Tuning a minibinder against a Clostridium dodecin domain

The target is a dodecin domain-containing protein from an unclassified Clostridium.

Target sequence: MTVEKHIRVRGSSNISWKDAIVQTISEASKTINYISEVKVIDQTANIQDGKITEYFAEIELTFYIDHSNM

Starting binder sequence: SLEDEDALSRDELKSMAELRLEEHGSREEAAKIADEIAEGYAEPDEKKRRARLKRLRDSIKGKKPKRSMITLILALIAIASGDLGVMNFRDQ

The two are predicted to dock like this:
Amino acid sequence: MTVEKHIRVRGSSNISWKDAIVQTISEASKTINYISEVKVIDQTANIQDGKITEYFAEIELTFYIDHSNM
Amino acid sequence: SLEDEDALSRDELKSMAELRLEEHGSREEAAKIADEIAEGYAEPDEKKRRARLKRLRDSIKGKKPKRSMITLILALIAIASGDLGVMNFRDQ
């Protein structure tokens, strides 16, 4: 039996939305072991003088914790 | 493509994958897997690209890398396949 948890996290990249998504998953997976689903909630950007200067991705991570491993 | 401001070249995707995988495994393992993902991504036929990346995904199950590495490999494969909305790892 497992308990599922959902968290929303936001990450950024100076390169691309793809990198913002991957970087965010990479950081989360360092401390969350059993990520079972990633949903991309939003992709936004900081724009200066008509150019994108920073890419942001908000994702929802679904993961589970085996309560016997508490 | 005009709509593809987020499009990555093969080399850009390989570099991104290698960088992020090195955070979770050995440099040799990260480089090998990043190269395989980039090779799949470079396949010009969409059906063949998806099939090749699916075979890579399936082969990772048998190698038992550490959990964070599996998660990241599956995310990278999904991105290389063009699947950015929802990534499901329950079959890993």
């Amino acid at each position: 039996m497992t308990v599922e948890k959902h968290i929303r996290v936001r990450g950024s990249s100076n390169i691309s939305w793809k990198d913002a998504i991957v970087q965010t998953i990479s950081e989360a997976s360092k401390t969350i072991n059993y990520i079972s689903e990633v949903k991309v909630i939003d992709q936004t950007a900081n724009i200066q003088d008509g150019k994108i200067t920073e890419y942001f991705a908000e994702i929802e991570l679904t993961f589970y914790i085996d309560h016997s491993n508490m | 493509s005009l709509e593809d401001e987020d499009a990555l070249s093969r080399d850009e995707l390989k570099s991104m994958a290698e960088l992020r995988l090195e955070e979770h495994g050995s440099r040799e393992e990260a480089a090998k897997i990043a190269d395989e993902i980039a090779e799949g991504y470079a396949e010009p036929d969409e059906k063949k690209r998806r099939a090749r990346l699916k075979r890579l995904r399936d082969s990772i199950k048998g190698k038992k890398p550490k959990r964070s590495m599996i998660t990241l490999i599956l995310a990278l494969i999904a991105i290389a396949s063009g699947d950015l909305g929802v990534m499901n790892f329950r079959d890993q």

All structures and binding effects here are inferred by computation, and none has been observed experimentally.

Q: What happens when the starting binder takes the swaps His24Tyr, Ser68Asp and Leu76Met?

A: Predicted affinity is much lower. The binder's His24 hydrogen bonds to both the side chain and backbone of target Ser26 and leans on target Lys30, whereas tyrosine keeps only the side-chain bond. Asp68 nearly loses serine's contact with target Ser29, while Met76 still covers target Val22. The loosened hold on the target's helix may explain the drop, and the start remains the running best.

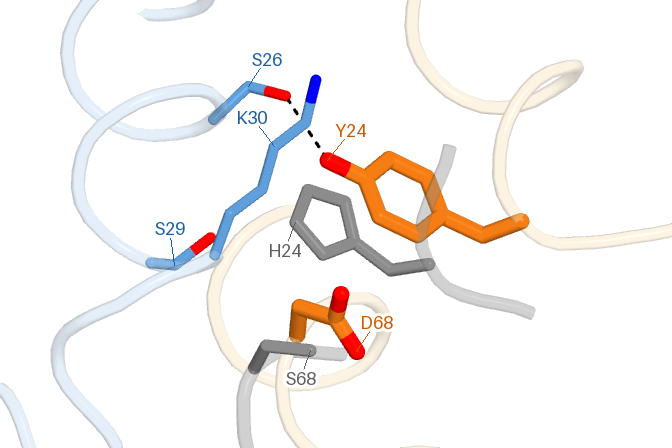
His24Tyr and Ser68Asp near target Ser26, Ser29 and Lys30, with old side chains gray, new ones orange and target residues blue. These views use one predicted model apiece and draw its polar contacts as dashes; the text follows the consensus of the predictions, so the two can differ.

Q: How does the binder fare with Met16Leu, Leu72Ile and Met87Phe?

A: The set is predicted to be very damaging. Phe87, in the binder's strand, keeps its backbone bond to target Val38 and adds contact with target Ile21 and Ile25. Ile72 also reaches that Ile25, while Leu16 loses target Lys18. The pose shifts, so the added hydrophobic contacts may reflect a binder pushed out of place.

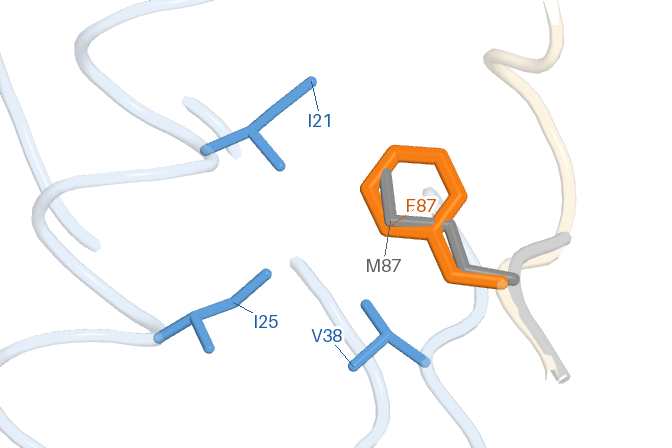
Met87Phe beside target Ile21, Ile25 and Val38.

Q: What about Leu8Tyr, Arg67Lys and Phe89Tyr?

A: Predicted affinity falls sharply, and the binder can no longer be placed reliably. In the running best, Leu8 rests on target Lys18, Arg67 on target Asn33 and Tyr34, and Phe89 on target Ile35, Ser36 and Val38. The swaps look conservative, but a tyrosine hydroxyl can be costly if buried without a partner.

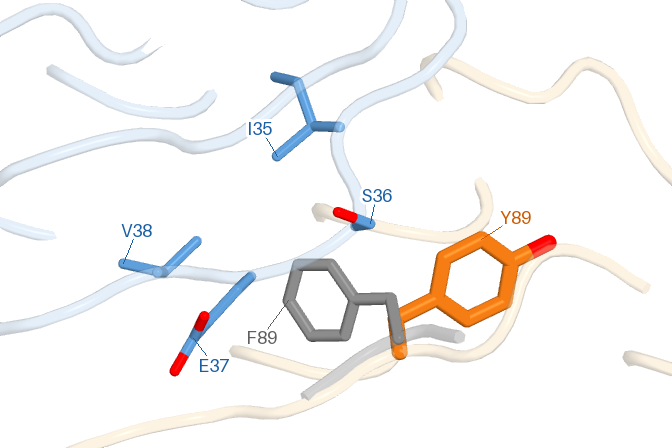
Phe89Tyr beside target Ile35, Ser36, Glu37 and Val38.

Q: What do Leu8Phe, Leu84Phe and Arg90Lys do together?

A: They lower predicted affinity. Phe8 adds contact with target Ser16, and Phe84 settles against target Lys18, which leucine only grazed. However, Lys90 loses arginine's salt bridges to target Glu4 and Glu37. The charge is unchanged, but lysine's shorter reach and smaller tip may bridge these acids less well.

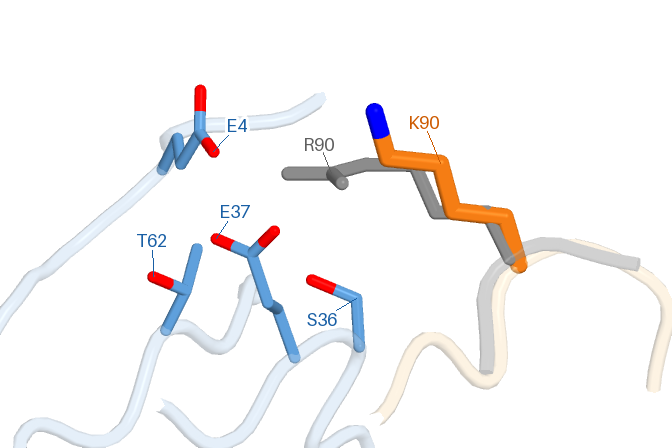
Arg90Lys with target Glu4, Ser36, Glu37 and Thr62.

Q: How do Asp6Glu, Glu23Lys and Leu72Tyr turn out?

A: These swaps are predicted to be highly damaging, leaving no dependable model of the complex. The binder's Asp6 hydrogen bonds to the backbone of target Trp17 and Lys18 and forms a salt bridge with that lysine, an arrangement a longer acid may not fit. Lys23 would relieve repulsion from target Glu27, but gives up the glutamate that bonds to target Ser26. Tyr72 may also crowd that serine.

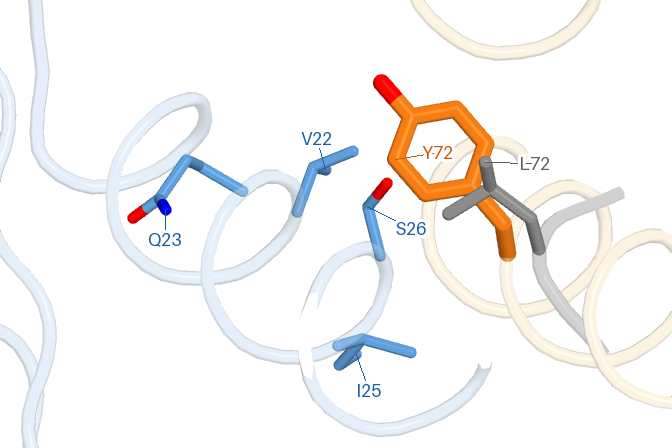
Leu72Tyr laid onto the earlier pose, near target Val22, Gln23, Ile25 and Ser26.

Q: What if two charged binder residues turn hydrophobic, through Glu23Leu and Arg67Met?

A: Predicted affinity is far lower, and the binding position becomes uncertain. Leucine cannot make Glu23's hydrogen bond to target Ser26, and methionine lacks arginine's polar tip beside target Asn33 and Tyr34. This polar edge may be a poor home for greasy side chains.

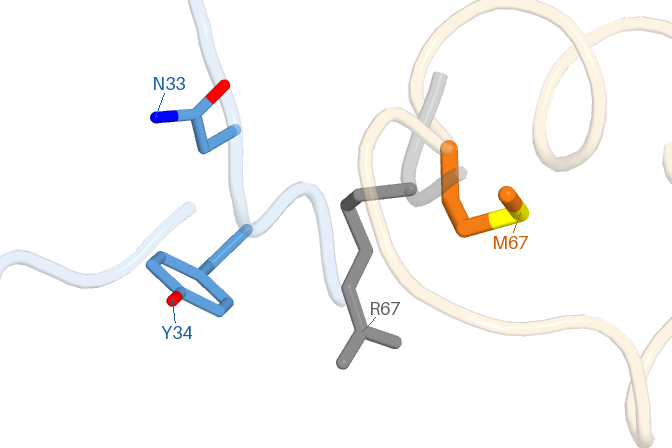
Arg67Met laid onto the earlier pose, beside target Asn33 and Tyr34.

Q: Where do Arg20Asn, Ser68His and Leu84Tyr lead?

A: To a large loss of predicted affinity, with no trustworthy placement. The binder's Arg20 forms a salt bridge with target Asp19 while lying across target Val22 and Gln23, and asparagine has neither the charge nor the length for this. His68 adds bulk against target Ser29, as does Tyr84 near target Lys18 and Val40.

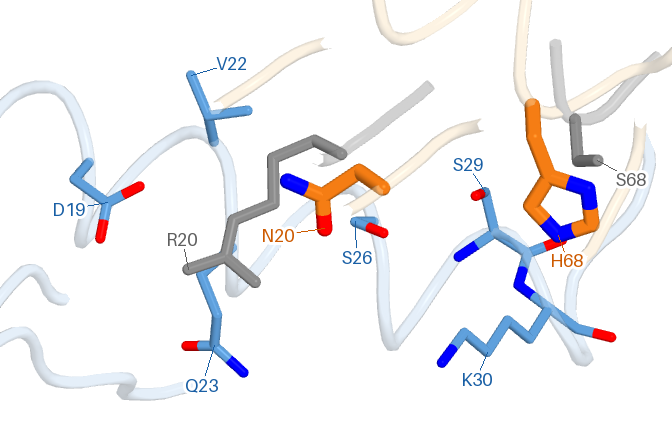
Arg20Asn and Ser68His laid onto the earlier pose, with target Asp19, Val22, Gln23, Ser26, Ser29 and Lys30.

Q: What is the effect of Glu5Asn, Asp6Gln and Arg20Glu?

A: The combination is predicted to be severely damaging, and no convincing complex forms in the model. The binder's Glu5 only brushes target Ile52, so the other swaps are likelier causes. Gln6 removes the charge that pairs with target Lys18, and Glu20 would put an acid opposite target Asp19.

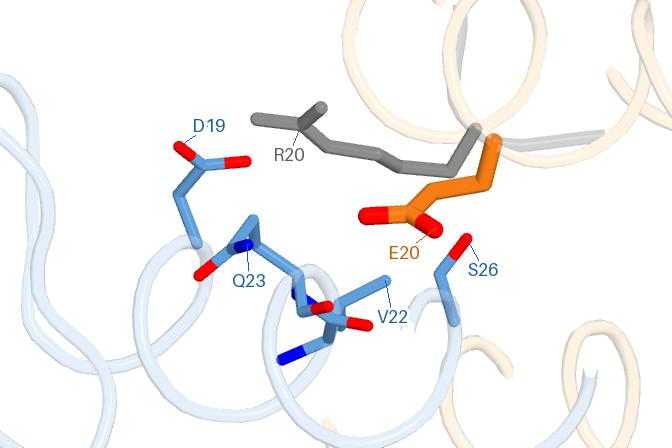
Arg20Glu laid onto the earlier pose, near target Asp19, Val22, Gln23 and Ser26.

Q: How does the binder respond to Ala7Asn, His24Glu and Arg90Ser?

A: Predicted affinity drops steeply, and the pose is unresolved. The binder's Ala7 has no lasting target contact. Glu24 might in principle pair with target Lys30, but it replaces the ring that fits against target Ser26. Ser90 cannot form salt bridges with target Glu4 and Glu37.

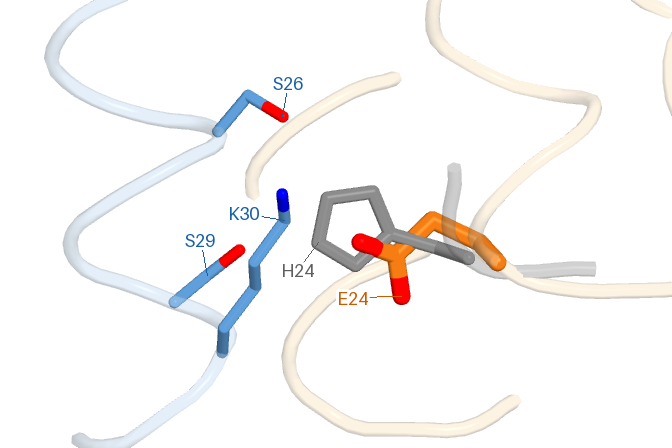
His24Glu laid onto the earlier pose, beside target Ser26, Ser29 and Lys30.

Q: And Leu72Phe with Asn88Tyr and Arg90Ser?

A: This trial is also predicted to be very damaging, with the binder's location in doubt. Phe72 puts a ring where leucine meets target Ser26, and Tyr88 enlarges a strand residue that only skims target Ser36 and Glu37. Crowding, the loss of Arg90's charge, or both could be responsible.

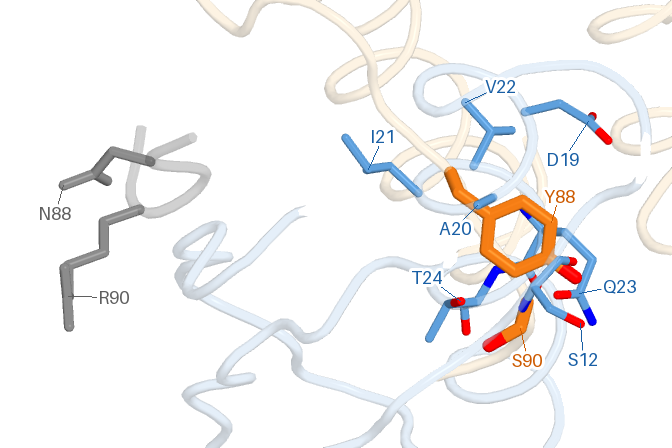
Asn88Tyr and Arg90Ser laid onto the earlier pose, with target Ser12 and Asp19 through Thr24.

Q: What does His24Asp do alone?

A: Predicted affinity is much lower, and a reliable pose is lost to this single swap. Aspartate is shorter than histidine, lacks its flat ring and cannot ordinarily donate a hydrogen bond to the backbone of target Ser26. Tyrosine and glutamate here also came in losing trials, which suggests that histidine's particular shape and bonding matter.

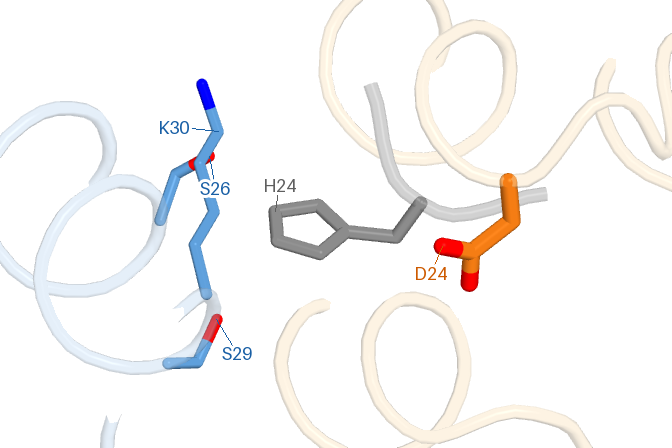
His24Asp laid onto the earlier pose, beside target Ser26, Ser29 and Lys30.

Q: What does Phe89Leu do alone?

A: It is predicted to be advantageous and becomes the running best. Leu89 keeps the backbone bond to target Ser36 and the contacts with target Ile35 and Ser36, but no longer reaches target Val38. The binder's Val86 gains contact with target Lys39, while its Arg90 loses the salt bridge to target Glu4. A smaller hydrophobic side chain may let the two strands sit together more comfortably.

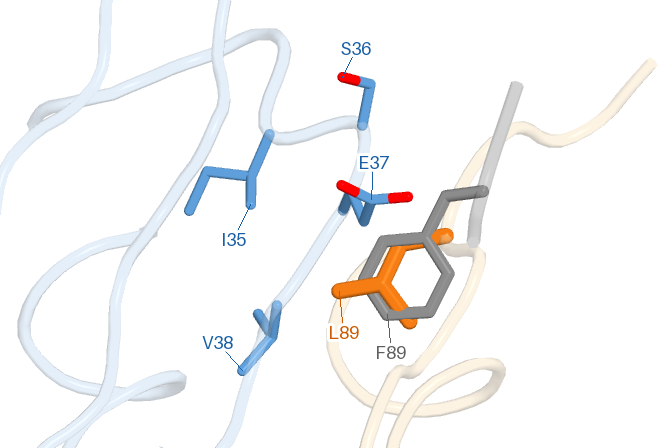
Phe89Leu beside target Ile35, Ser36, Glu37 and Val38.

Q: With Leu89 in place, what comes of Ile79Gly and Asn88Gly?

A: Predicted affinity plunges, and the complex cannot be modelled with confidence. Gly79 removes the side chain that rests on target Lys18, whereas Asn88 had only a faint contact with target Ser36. Glycine also tends to destabilize helices and strands, so the binder's own structure may suffer at both sites.

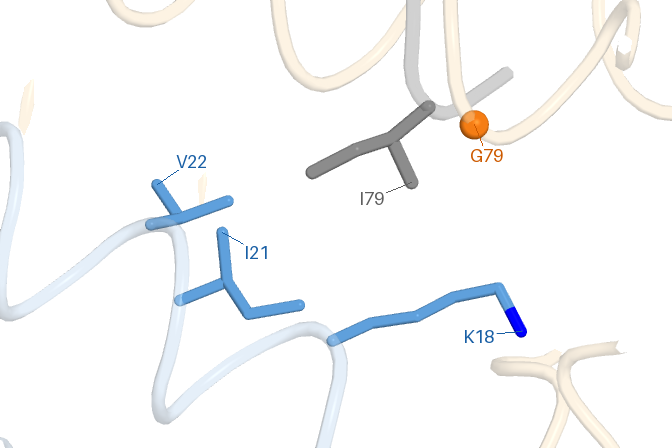
Ile79Gly laid onto the earlier pose, near target Lys18, Ile21 and Val22.

Q: How about Ile79Asp with Gly85Val?

A: The pair is predicted to be highly damaging, with no credible placement. Asp79 offers an opposite charge to target Lys18, but isoleucine probably serves by covering that lysine's hydrocarbon stem. The binder's Gly85 makes a backbone hydrogen bond with target Val40, and a branched valine may obstruct that close approach.

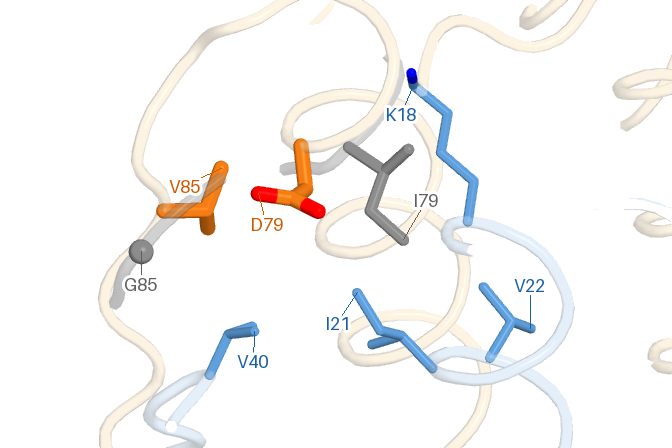
Gly85Val and Ile79Asp laid onto the earlier pose, with target Lys18, Ile21, Val22 and Val40.

Q: What follows from Leu72Val and Leu84Ile?

A: Predicted affinity is higher, and both swaps join the running best. Val72 still meets target Ser26, and Ile84 turns a glancing contact with target Lys18 into a firm one, although the binder's Met16 loses target Val22. Isoleucine, tyrosine and phenylalanine at binder position 72 all appeared in losing trials, hinting that space there is tight. Neither swap is tested alone, so the credit stays shared.

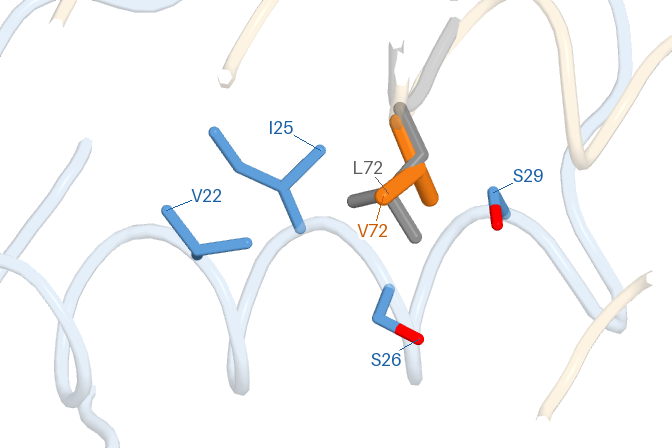
Leu72Val near target Val22, Ile25, Ser26 and Ser29.

Q: What happens with Ile60Lys?

A: The swap is predicted to be severely damaging, and the pose becomes unreliable. The binder's Ile60 has no persistent target contact, so the interface does not explain this. One possibility is that a charge in this helix disturbs the binder's own hydrophobic packing.

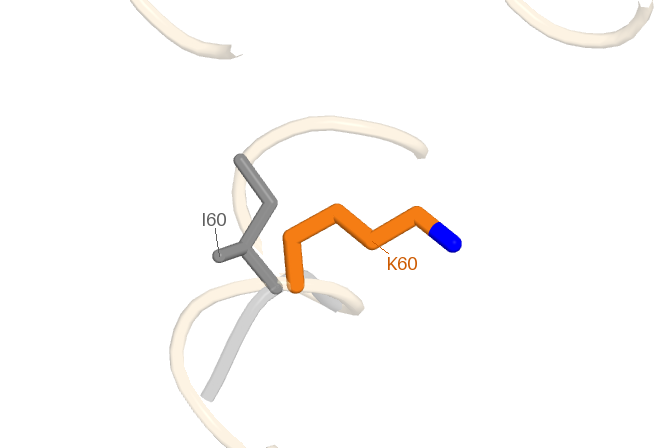
Ile60Lys laid onto the earlier pose, with no target residue close enough to draw.

Q: What do Glu5Leu, Leu13Phe and Pro65Leu bring?

A: Together they are predicted to be advantageous, and all are carried into the running best. None of these positions holds a steady target contact beforehand. Now Phe13 lies against target Lys18 and Leu5 grazes target Trp17, while Leu65 stays clear of the target. The binder's Asp6 also regains its starting hydrogen bonds and salt bridge with those two target residues. Extra hydrophobic cover may steady this polar anchor.

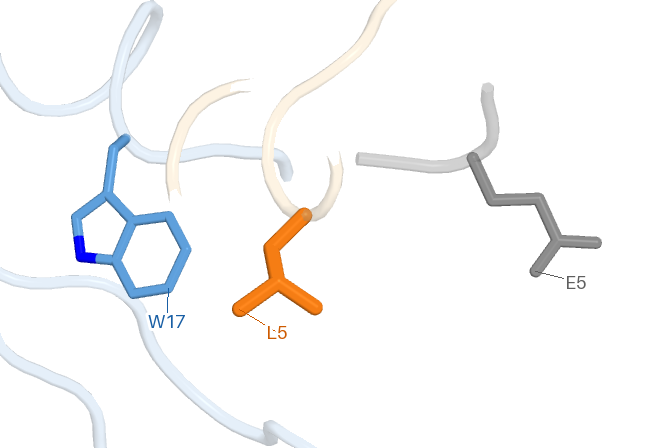
Glu5Leu beside target Trp17, with the old binder laid onto the new pose.

Q: How do Arg20Met and Ile79Thr compare with the running best?

A: Predicted affinity is lower. Met20 still lies along target Asp19, Val22 and Gln23 but cannot form the salt bridge. Thr79 keeps contact with target Lys18 while offering less hydrophobic surface. The binder's Glu23 also trades its bond to target Ser26 for a salt bridge with target Lys30. Touching the same residues appears insufficient when the chemistry changes.

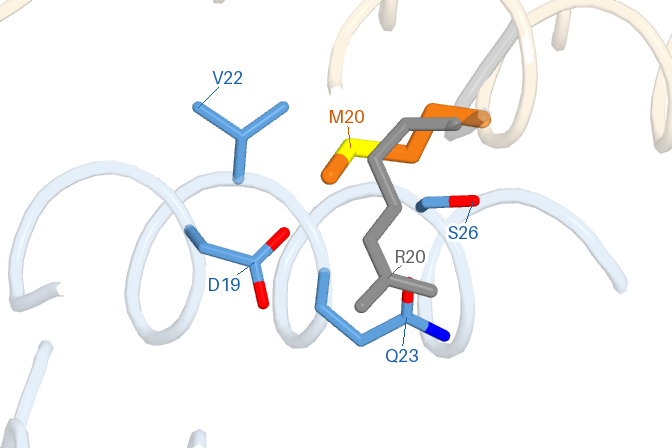
Arg20Met near target Asp19, Val22, Gln23 and Ser26.

Q: What is the result of Met87His and Leu89Phe?

A: They are predicted to be damaging, and neither is kept. His87 loses methionine's backbone bond and side-chain contact with target Val38. Phe89 moves from target Ile35 and Ser36 to target Val40, and the binder's Gly85 loses its backbone bond to that valine, so the strand pairing comes apart. Phe89 supported the pairing in the starting design, which casts suspicion on the polar histidine without isolating it.

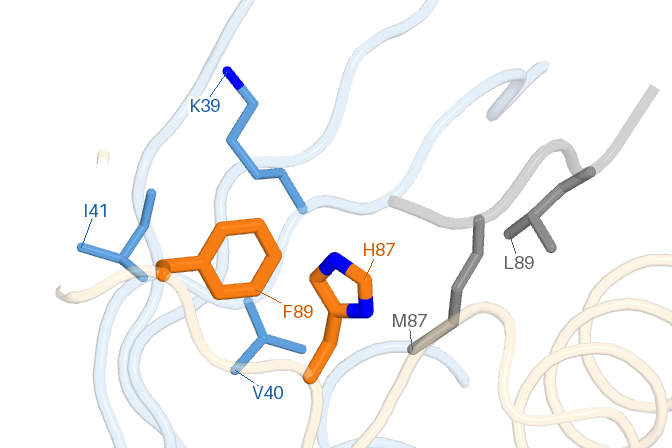
Leu89Phe and Met87His near target Lys39, Val40 and Ile41, with the old binder laid onto the new pose.

The best design overall carries Glu5Leu, Leu13Phe, Pro65Leu, Leu72Val, Leu84Ile and Phe89Leu. Its predicted affinity is much higher than the start's, and its interface is modelled with confidence.

Final binder sequence: SLEDLDALSRDEFKSMAELRLEEHGSREEAAKIADEIAEGYAEPDEKKRRARLKRLRDSIKGKKLKRSMITVILALIAIASGDIGVMNLRDQ

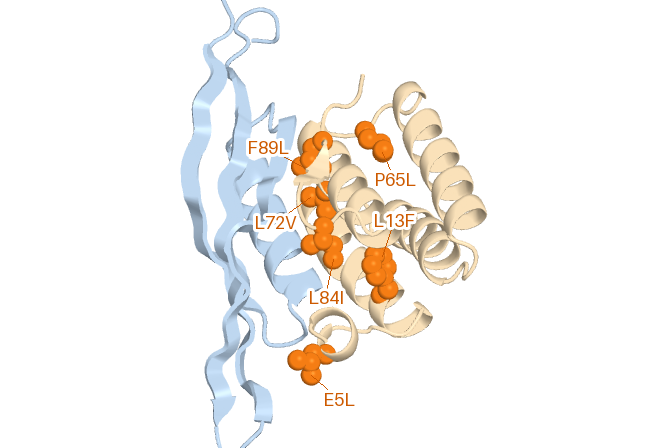
The final complex, with the target pale blue, the binder pale orange and side chains that differ from the start as orange spheres.

The predictions favor a binder that grips the target's helix and pairs with its neighboring strand. At target Trp17 and Lys18, they favor a short acid, Asp6, surrounded by hydrophobic residues such as Leu2, Leu8, Phe13, Met16 and Ile79. Along the helix, they favor Arg20 opposite target Asp19, with Glu23 and especially His24 bonding to target Ser26. The binder's compact Ser68, Thr71, Val72, Ala75 and Leu76 cover the stretch from target Val22 to Ser29.

At the strand, the predictions favor backbone bonds from the binder's Gly85, Met87 and Leu89 to target Val40, Val38 and Ser36, with leucine preferred over phenylalanine at position 89. They disfavor aspartate at binder position 24 and lysine at 60. Less certainly, since these swaps came in groups, they argue against rings at 72 or 87, removing the charges at 6, 20 or 90, and glycine or polar residues at 79.